Client: What surface of the target does the binder cover?

Consultant: The target is nascent polypeptide-associated complex protein from Thermoproteota. The binder, a 64-residue minibinder, pairs one strand with the edge of a target sheet and lays a helix between that sheet and the target's N-terminal helix. All structures and binding effects here are computed, and none has been measured.

Client: Here is the target: MLRFNPNELKKQLKRLGLKNVDIETLEAEEIVIRKREGRELVLITPQALVVKMPGGALMLQAFAQQVEEREAGLETVGAEVSEEDVRLVAEQTGVSLEEARKALEEAEGDIAAAIMLIEERKRAGEGR

And the starting binder: PPPPWRLIIFIQRFKVPDDDDDDDDDDDEREYVIVTVFLQRGPVTEDQLRVARVFTDYFLSLLQ

Computed backbone of the complex, before any changes:
Amino acid sequence: MLRFNPNELKKQLKRLGLKNVDIETLEAEEIVIRKREGRELVLITPQALVVKMPGGALMLQAFAQQVEEREAGLETVGAEVSEEDVRLVAEQTGVSLEEARKALEEAEGDIAAAIMLIEERKRAGEGR
Amino acid sequence: PPPPWRLIIFIQRFKVPDDDDDDDDDDDEREYVIVTVFLQRGPVTEDQLRVARVFTDYFLSLLQ
């Protein structure tokens, strides 16, 4: 993963005569843009900067390699599967993170149900 | 009445034909998105566009 240097950006801005620009990194898991036309643009794990300019203007610039675009008002049905939940399930059952994630997805984010699914699979052996 | 807040969004999409790596997953036309958002009371100025251009060029240079 490439790291950017805010000081390098400030130097480049000074060369253009743009002084007193405050640059701050923004740590976000997702950035969601709900357009008035009824679509959403979702940036997943973006690299983002917040830039405060003279005169009170605020700029956000975000770069992302994973982007979703969907109709506004459609919610993703099902619980969001977090990496913490995946790790918890994997630790409780002794399976890989990938297997824990699949079980959580099948259980719609229910940790207890995901654990029960994995334990049933262990008793059935392999293949299923 | 004071001018309303405006949210002005520029979306730039870049498709990179990549992946010297011939792996088994063939969904590797990578698409990069740069979104620039201005929150302000008024139109975007040329200085603001110059700032956004600097950042865009910087992000793209990191891909190489």
């Amino acid at each position: 993963m490439l790291r950017f240097n805010p000081n390098e950006l400030k130097k480049q801005l000074k060369r253009l005569g743009l002084k007193n620009v405050d640059i701050e990194t923004l740590e976000a898991e997702e950035i969601v843009i709900r357009k008035r036309e009824g679509r959403e643009l979702v940036l997943i794990t973006p690299q983002a900067l917040v830039v405060k300019m003279p005169g009170g203007a605020l700029m956000l610039q975000a770069f992302a390699q994973q982007v979703e675009e969907r109709e506004a008002g459609l919610e993703t049905v099902g619980a969001e599967v977090s990496e913490e939940d995946v790790r918890l399930v994997a630790e409780q059952t002794g399976v890989s993170l990938e297997e824990a994630r699949k079980a959580l997805e099948e259980a719609e984010g229910d940790i207890a149900a995901a654990i029960m699914l994995i334990e049933e699979r262990k008793r059935a052996g392999e293949g299923r | 009445p004071p001018p309303p807040w405006r949210l002005i969004i520029f979306i730039q999409r870049f498709k990179v034909p990549d992946d010297d790596d011939d792996d088994d997953d063939d969904d590797d036309e990578r698409e990069y998105v740069i979104v620039t958002v201005f929150l302000q009371r008024g139109p975007v100025t040329e200085d603001q566009l110059r700032v956004a251009r600097v950042f865009t060029d910087y992000f793209l240079s990191l891909l190489q």

Start with p.Glu31Tyr, p.Thr36Tyr and p.Phe59Gln on the binder. Glu31 grazes the target, Thr36 touches target Met59 and hydrogen-bonds to target Gln61, and Phe59 meets target Phe4 and Phe63. Which way does affinity shift?

Consultant: Downward, by prediction. Tyr31 stays peripheral, Tyr36 touches target Gln61 without the bond, and Gln59 keeps only target Phe63. Either loss could matter. The start remains the working design.

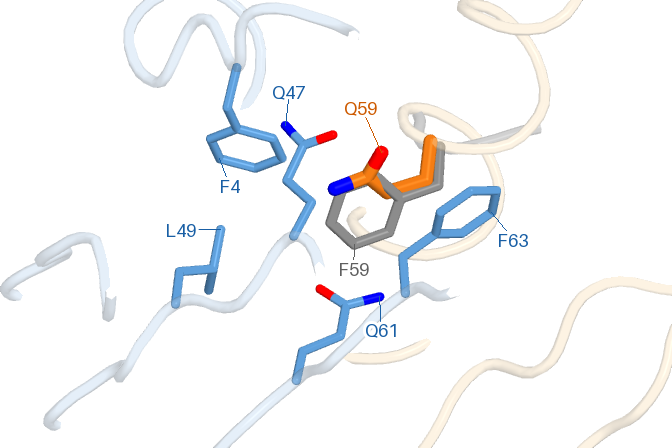
The replacement p.Phe59Gln near target Phe4 and Phe63, with the old side chain gray, the new one orange and target residues blue. Here and below, any dashes link polar atoms that lie close in one sampled model; the text follows the consensus of the predictions, so the two can differ.

Client: Binder Val35 contacts target Ile33 and Leu43; Tyr58 contacts target Phe4 and Leu9 and bonds to the target's Asn5 backbone. Do p.Val35Leu and p.Tyr58Trp compromise binding?

Consultant: No, predicted binding is intact. Leu35 loses target Leu43 but keeps its strand pairing, and Trp58 trades the bond for contact with target Arg3. Both remain hydrophobic, which probably suffices. Neither is kept.

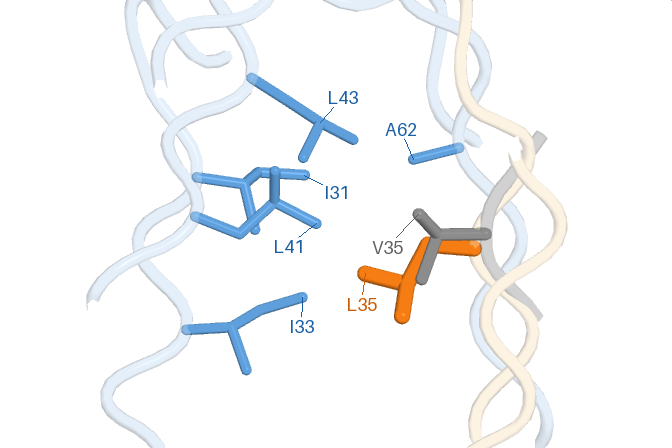
The replacement p.Val35Leu near target Ile33, Leu43 and Ala62.

Client: Of binder Ile8, Ile11 and Leu63, only Ile11 has a firm contact, target Leu41. Are p.Ile8Thr, p.Ile11Val and p.Leu63Pro bad news?

Consultant: Neutral news, the model says. Val11 still reaches target Leu41, while Thr8 and Pro63 make no lasting contact. Binder Arg13 loses its salt bridge to target Glu69, apparently at little cost. The working design stands.

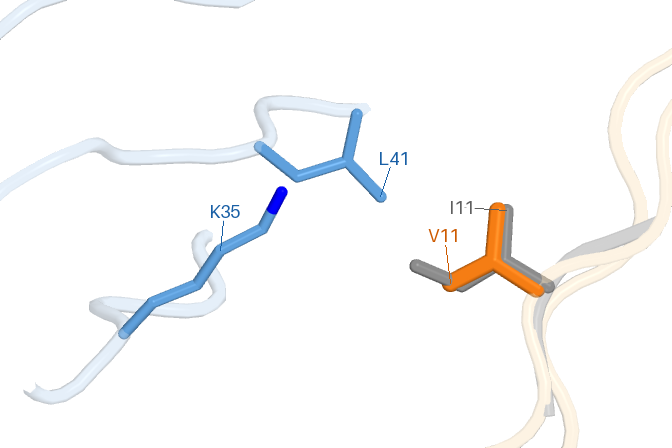
The replacement p.Ile11Val near target Lys35 and Leu41.

Client: Binder Phe38 rests on target Met53 and Met59, and Tyr58 on target Phe4 and Leu9. Is binding better with p.Phe38Leu and p.Tyr58Leu?

Consultant: No, it is modelled as about the same. Leu38 keeps only target Met59; Leu58 keeps both partners and adds target Glu8 and Gln12. Aliphatic side chains seem able to substitute for these rings. Neither is adopted.

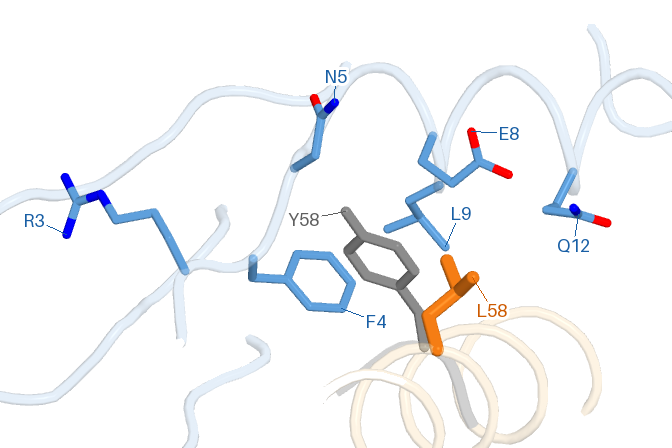
The replacement p.Tyr58Leu near target Phe4, Glu8, Leu9 and Gln12.

Client: Binder Phe55 fills a broad patch including target Leu9, Leu13, Leu49 and Met59, and Phe59 meets target Phe4 and Phe63. Is the p.Phe55Thr, p.Phe59Arg variant predicted to bind more strongly?

Consultant: Yes, it appears to. Thr55 touches less, but Arg59 keeps both target rings, adds target Leu49, and hydrogen-bonds to the target's Gln47 backbone and Gln61. Arginine plausibly suits a hydrophobic patch with polar edges, and threonine may give it room. The pair enters the working design.

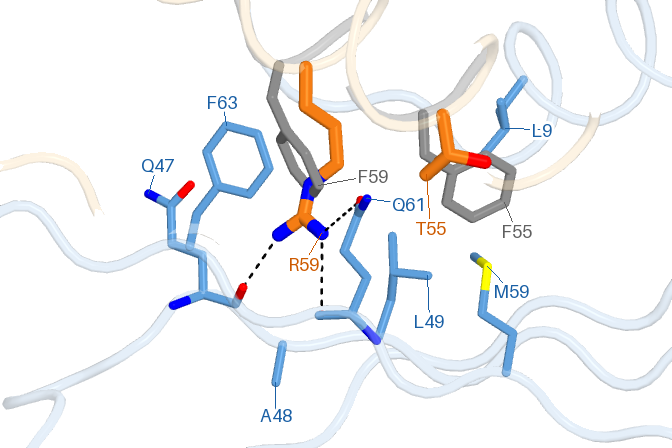
The replacements p.Phe55Thr and p.Phe59Arg near target Gln47, Leu49, Gln61 and Phe63.

Client: Binder Thr56 hydrogen-bonds to target Gln61. Which direction does p.Thr56Arg take affinity?

Consultant: Upward, in the prediction. Arg56 bonds to target Gln61 through its backbone, and binder Ala52 regains a similar bond. The helix may sit better, though the new side chain's role is unclear. Arg56 is kept.

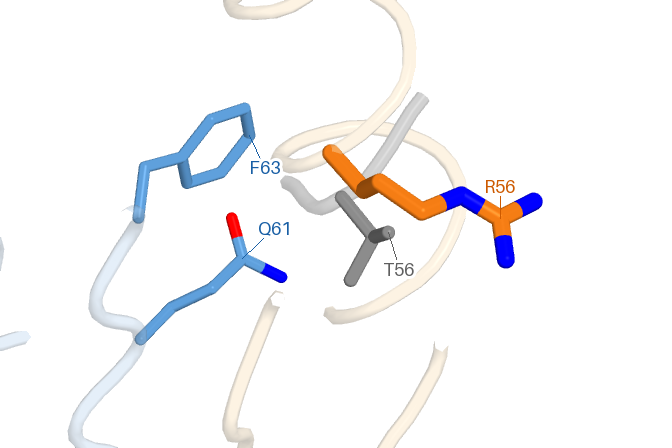
The replacement p.Thr56Arg near target Gln61 and Phe63.

Client: Binder Tyr58 now lies against target Phe4, Glu8 and Leu9. Does p.Tyr58Lys compromise binding?

Consultant: Yes, predicted binding weakens. The binder shifts, and Lys58 touches target Gln12 instead, close to target Arg15. Lost hydrophobic cover and charge repulsion are likely causes. Tyr58 stays.

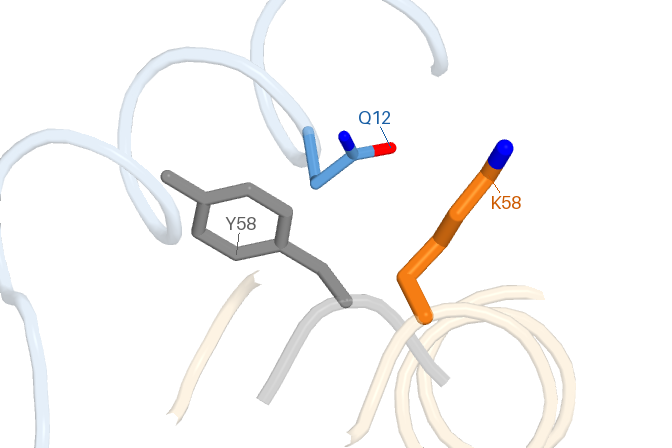
The replacement p.Tyr58Lys near target Gln12, with the old binder laid onto the new pose.

Client: Binder Ile34 touches target Gln61 and Phe63, and Leu39 pairs backbones with target Leu58. Are p.Ile34Val and p.Leu39His bad news?

Consultant: Yes, modelled binding suffers badly. Both positions keep their contacts, while binder Arg59 loses target Leu49 and one bond to target Gln61. The local contacts don't explain so large a drop. Both are set aside.

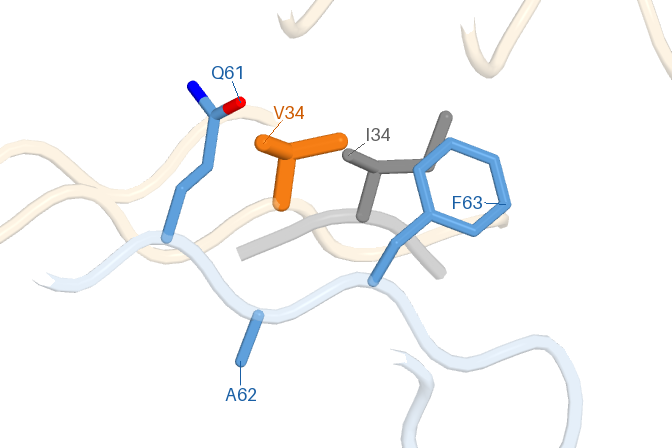
The replacement p.Ile34Val near target Gln61, Ala62 and Phe63.

Client: Binder Arg59 bonds to target Gln47 and Gln61, and Ile34 also touches that Gln61. Is binding better with p.Ile34Val and p.Arg59Trp?

Consultant: No, it is predicted to be far worse. Val34 keeps its partners, and Trp59 fills the site without arginine's hydrogen bonds. Bulk probably cannot replace them, though valine may contribute. The working design is unchanged.

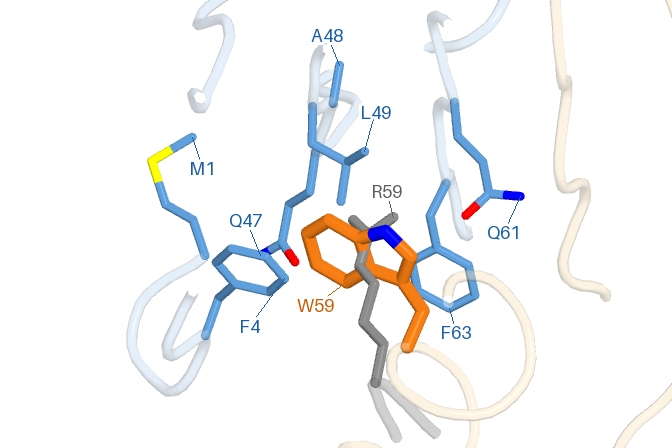
The replacement p.Arg59Trp near target Phe4, Gln47, Leu49 and Gln61.

Client: Binder Leu62 nestles against target Leu2 and Phe4. Is the p.Leu62Trp variant predicted to bind more strongly?

Consultant: No, it appears weaker. Trp62 exchanges target Leu2 for Arg3, and binder Arg59 loses a bond to target Gln61. The large ring may disturb the neighboring fit. Leu62 stays.

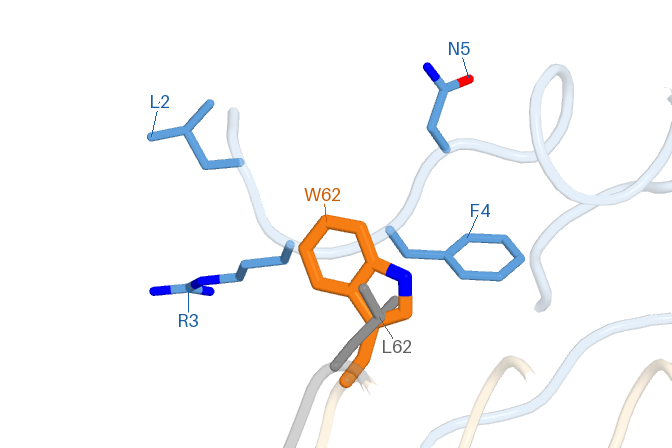
The replacement p.Leu62Trp near target Leu2, Arg3 and Phe4.

Client: The backbones of binder Ala52 and Arg56 bond to target Gln61. Where do p.Ala52Val and p.Arg56Asp send affinity?

Consultant: Sharply downward, by prediction, and the binder has no reliable placement, so new contacts can't be described. Valine might crowd the sheet, or aspartate might destabilize the helix. Neither is kept.

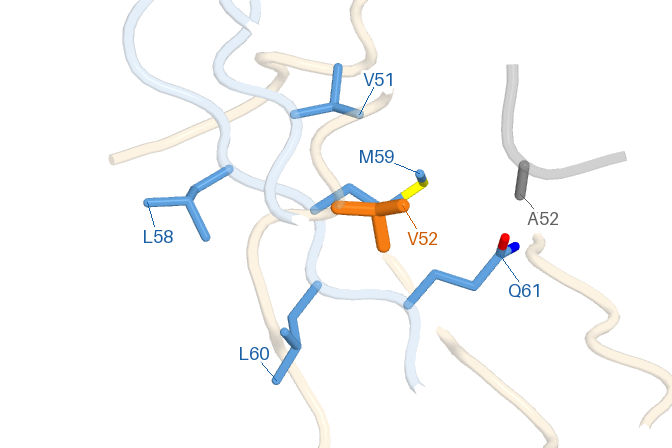
The replacement p.Ala52Val near target Met59 and Gln61, with the variant laid onto the earlier design's pose.

Client: Binder Glu31 brushes target Ala64 and Gln65, Ile34 touches target Gln61 and Phe63, and Asp47 grazes target Leu18. Do p.Glu31Pro, p.Ile34Val and p.Asp47Arg compromise binding?

Consultant: No, computed binding holds steady. Pro31 and Val34 keep the old contacts, and Arg47 settles against target Leu18. Valine is thus tolerable in this company, perhaps offset by the arginine. The working design stands.

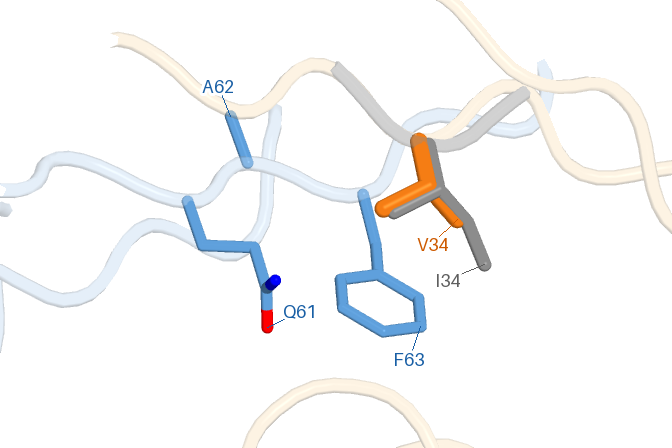
The replacement p.Ile34Val beside target Gln61 and Phe63.

Client: Is p.Ile34Ala alone bad news, given those same target partners, Gln61 and Phe63?

Consultant: Yes, predicted binding suffers. Ala34 keeps only target Phe63, and binder Tyr32 loses that ring. A methyl group seems too small to cover this spot. Ile34 stays.

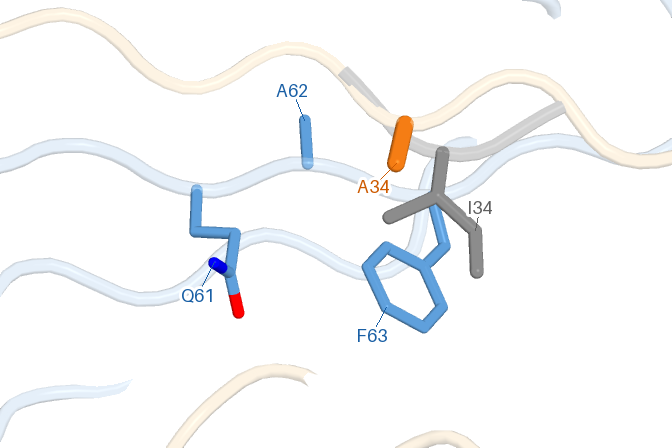
The replacement p.Ile34Ala near target Gln61, Ala62 and Phe63.

Client: Binder Thr36 and Arg59 both bond to target Gln61, and Leu62 touches target Leu2 and Phe4. Is binding better with p.Thr36Met, p.Arg59Leu and p.Leu62Lys?

Consultant: No, much worse in the model. Met36 and Leu59 still touch the target but make no hydrogen bonds. Lys62 trades its hydrophobic contacts for a salt bridge to target Glu8, which apparently cannot cover the combined losses. All are dropped.

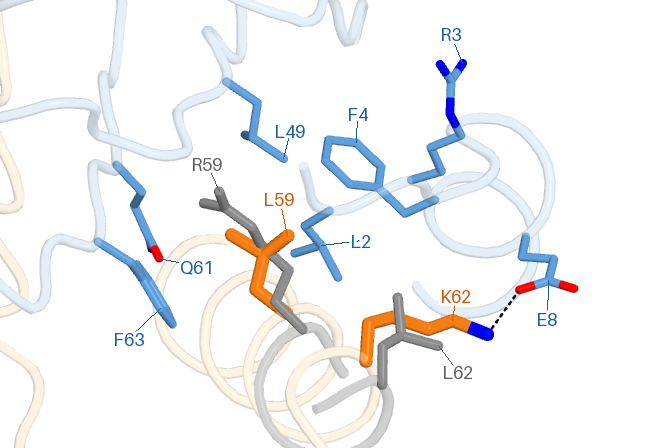
The replacements p.Arg59Leu and p.Leu62Lys near target Phe4, Glu8, Leu49 and Gln61.

Client: Binder Arg56 holds target Gln61 through its backbone. Is the p.Arg56Lys variant predicted to bind more strongly?

Consultant: No, it appears weaker. Lys56 keeps that bond, but binder Arg59 loses target Phe4 and a bond to target Gln61. Positive charge alone seems insufficient, although the contacts don't show why. Arg56 stays.

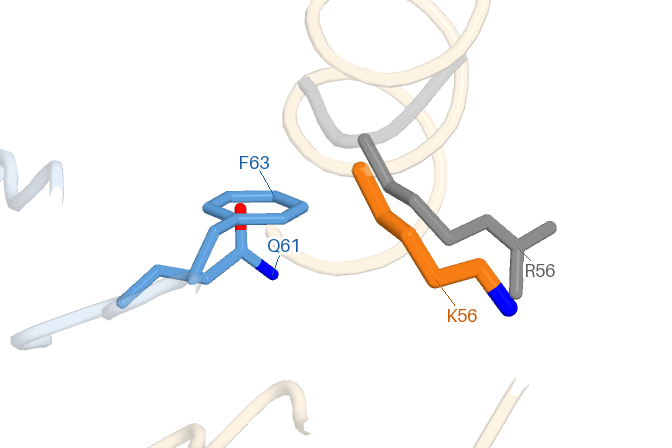
The replacement p.Arg56Lys near target Gln61 and Phe63.

Client: Binder Val33 pairs with target Ala64 and touches target Val67, Leu39 pairs with target Leu58, and Asp47 skims target Leu18. Which way do p.Val33Thr, p.Leu39His and p.Asp47Arg move affinity?

Consultant: Upward; predicted affinity rises. Thr33 and His39 preserve the pairing, Arg47 lies against target Leu18, and binder Val37 gains contact with target Leu60. Arginine's longer reach may help, but no single replacement can be credited, and His39 also appeared in a much weaker design. All three join the working design.

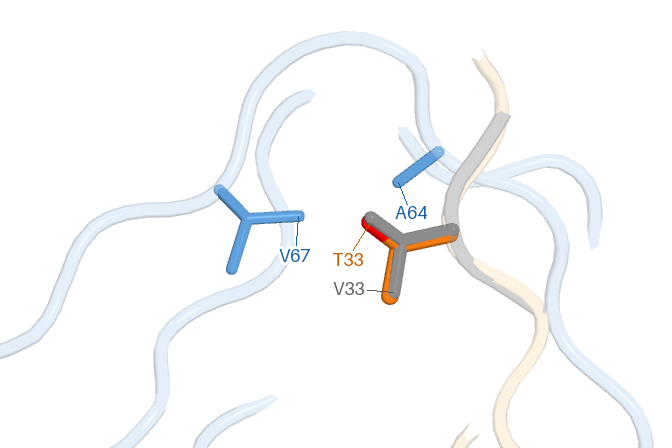
The replacement p.Val33Thr near target Ala64 and Val67.

Client: Binder Val35 touches target Ile33 and Leu43 and pairs with target Ala62. Does p.Val35Ile compromise binding?

Consultant: No, predicted binding is essentially unchanged. Ile35 keeps all three partners, so the pocket seems to accept another methyl group without rewarding it. Val35 stays.

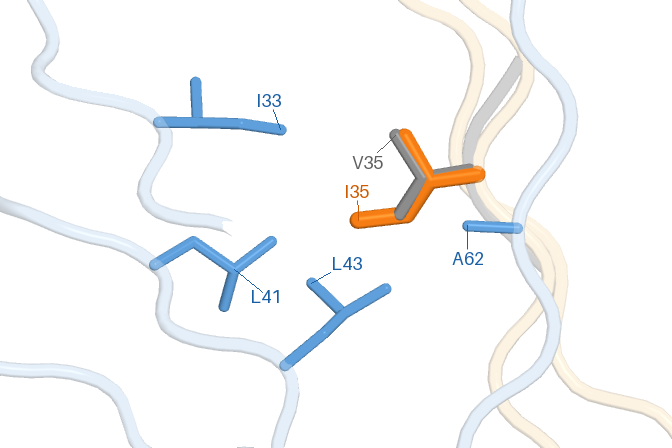
The replacement p.Val35Ile near target Ile33, Leu43 and Ala62.

Client: Binder Glu31 hardly reaches the target, while His39 pairs backbones with target Leu58. Are p.Glu31Asp and p.His39Pro bad news?

Consultant: Yes, modelled binding falls. Asp31 remains peripheral. Pro39 touches target Leu58 but loses the backbone bond, and its binder neighbors Phe38 and Gln40 each lose a contact. Proline has no amide hydrogen and probably frays the pairing. Neither is adopted.

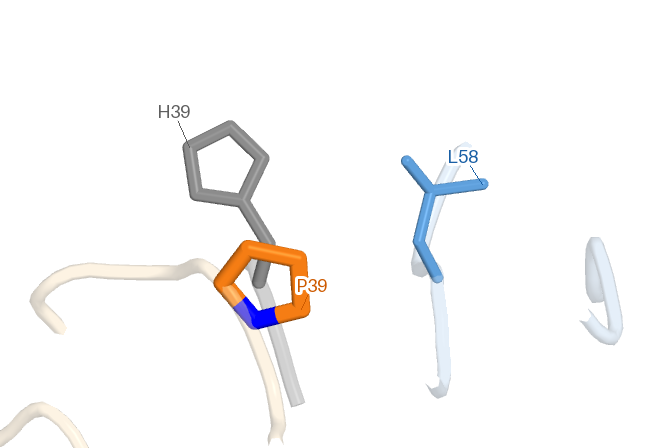
The replacement p.His39Pro near target Leu58.

Client: Binder Thr33 touches target Val67, Arg47 touches target Leu18, and Arg59 bonds to target Gln47 and Gln61. Is binding better with p.Thr33Val, p.Arg47Asp and p.Arg59Phe?

Consultant: No, it is predicted to be far worse. Val33 and Asp47 keep those partners, but Phe59 contacts target Phe4, Gln47 and Phe63 without hydrogen bonds. Losing them is a likely cause, alongside undoing two earlier replacements. The working design stands.

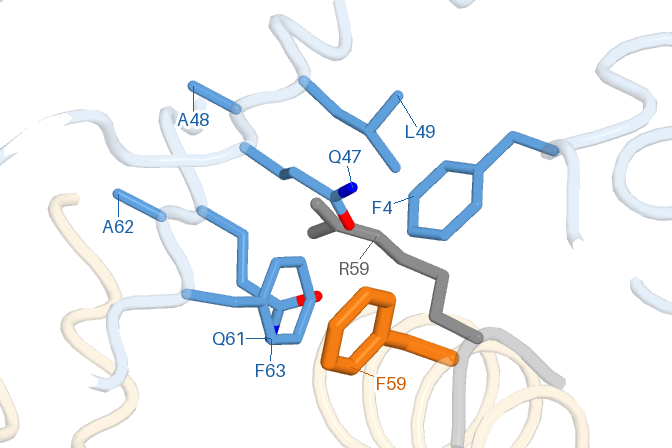
The replacement p.Arg59Phe near target Phe4, Gln47, Gln61 and Phe63.

Client: Which design comes out best overall?

Consultant: The one carrying p.Val33Thr, p.Leu39His, p.Asp47Arg, p.Phe55Thr, p.Thr56Arg and p.Phe59Arg. It is predicted to bind far better than the start, with a confidently modelled interface.

Its sequence is: PPPPWRLIIFIQRFKVPDDDDDDDDDDDEREYTIVTVFHQRGPVTERQLRVARVTRDYRLSLLQ

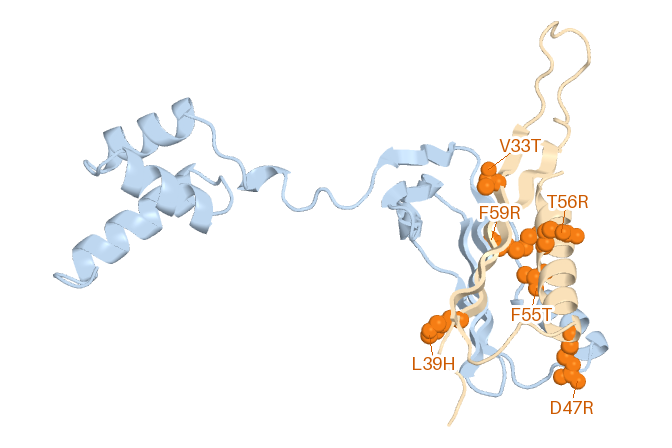
The whole final complex, with the target pale blue, the binder pale orange and side chains that differ from the start as orange spheres.

Client: What does this target want from a binder?

Consultant: The predictions favor a strand that pairs through binder positions 33, 35, 37 and 39, with medium hydrophobic side chains at 34 and 35. Around target Gln61, they favor hydrogen bonding from binder Thr36, Arg59 and the backbones of Ala52 and Arg56, with Thr55 alongside. Arg56 outperforms threonine and lysine. Every design that removes Arg59 is predicted to be far weaker, though each carries other replacements.

The target's N-terminal region favors hydrophobic cover from a ring or leucine at binder position 58 and leucine at 62. The predictions argue against alanine at binder position 34, proline at 39, lysine at 58, tryptophan at 62, and Val52 combined with Asp56.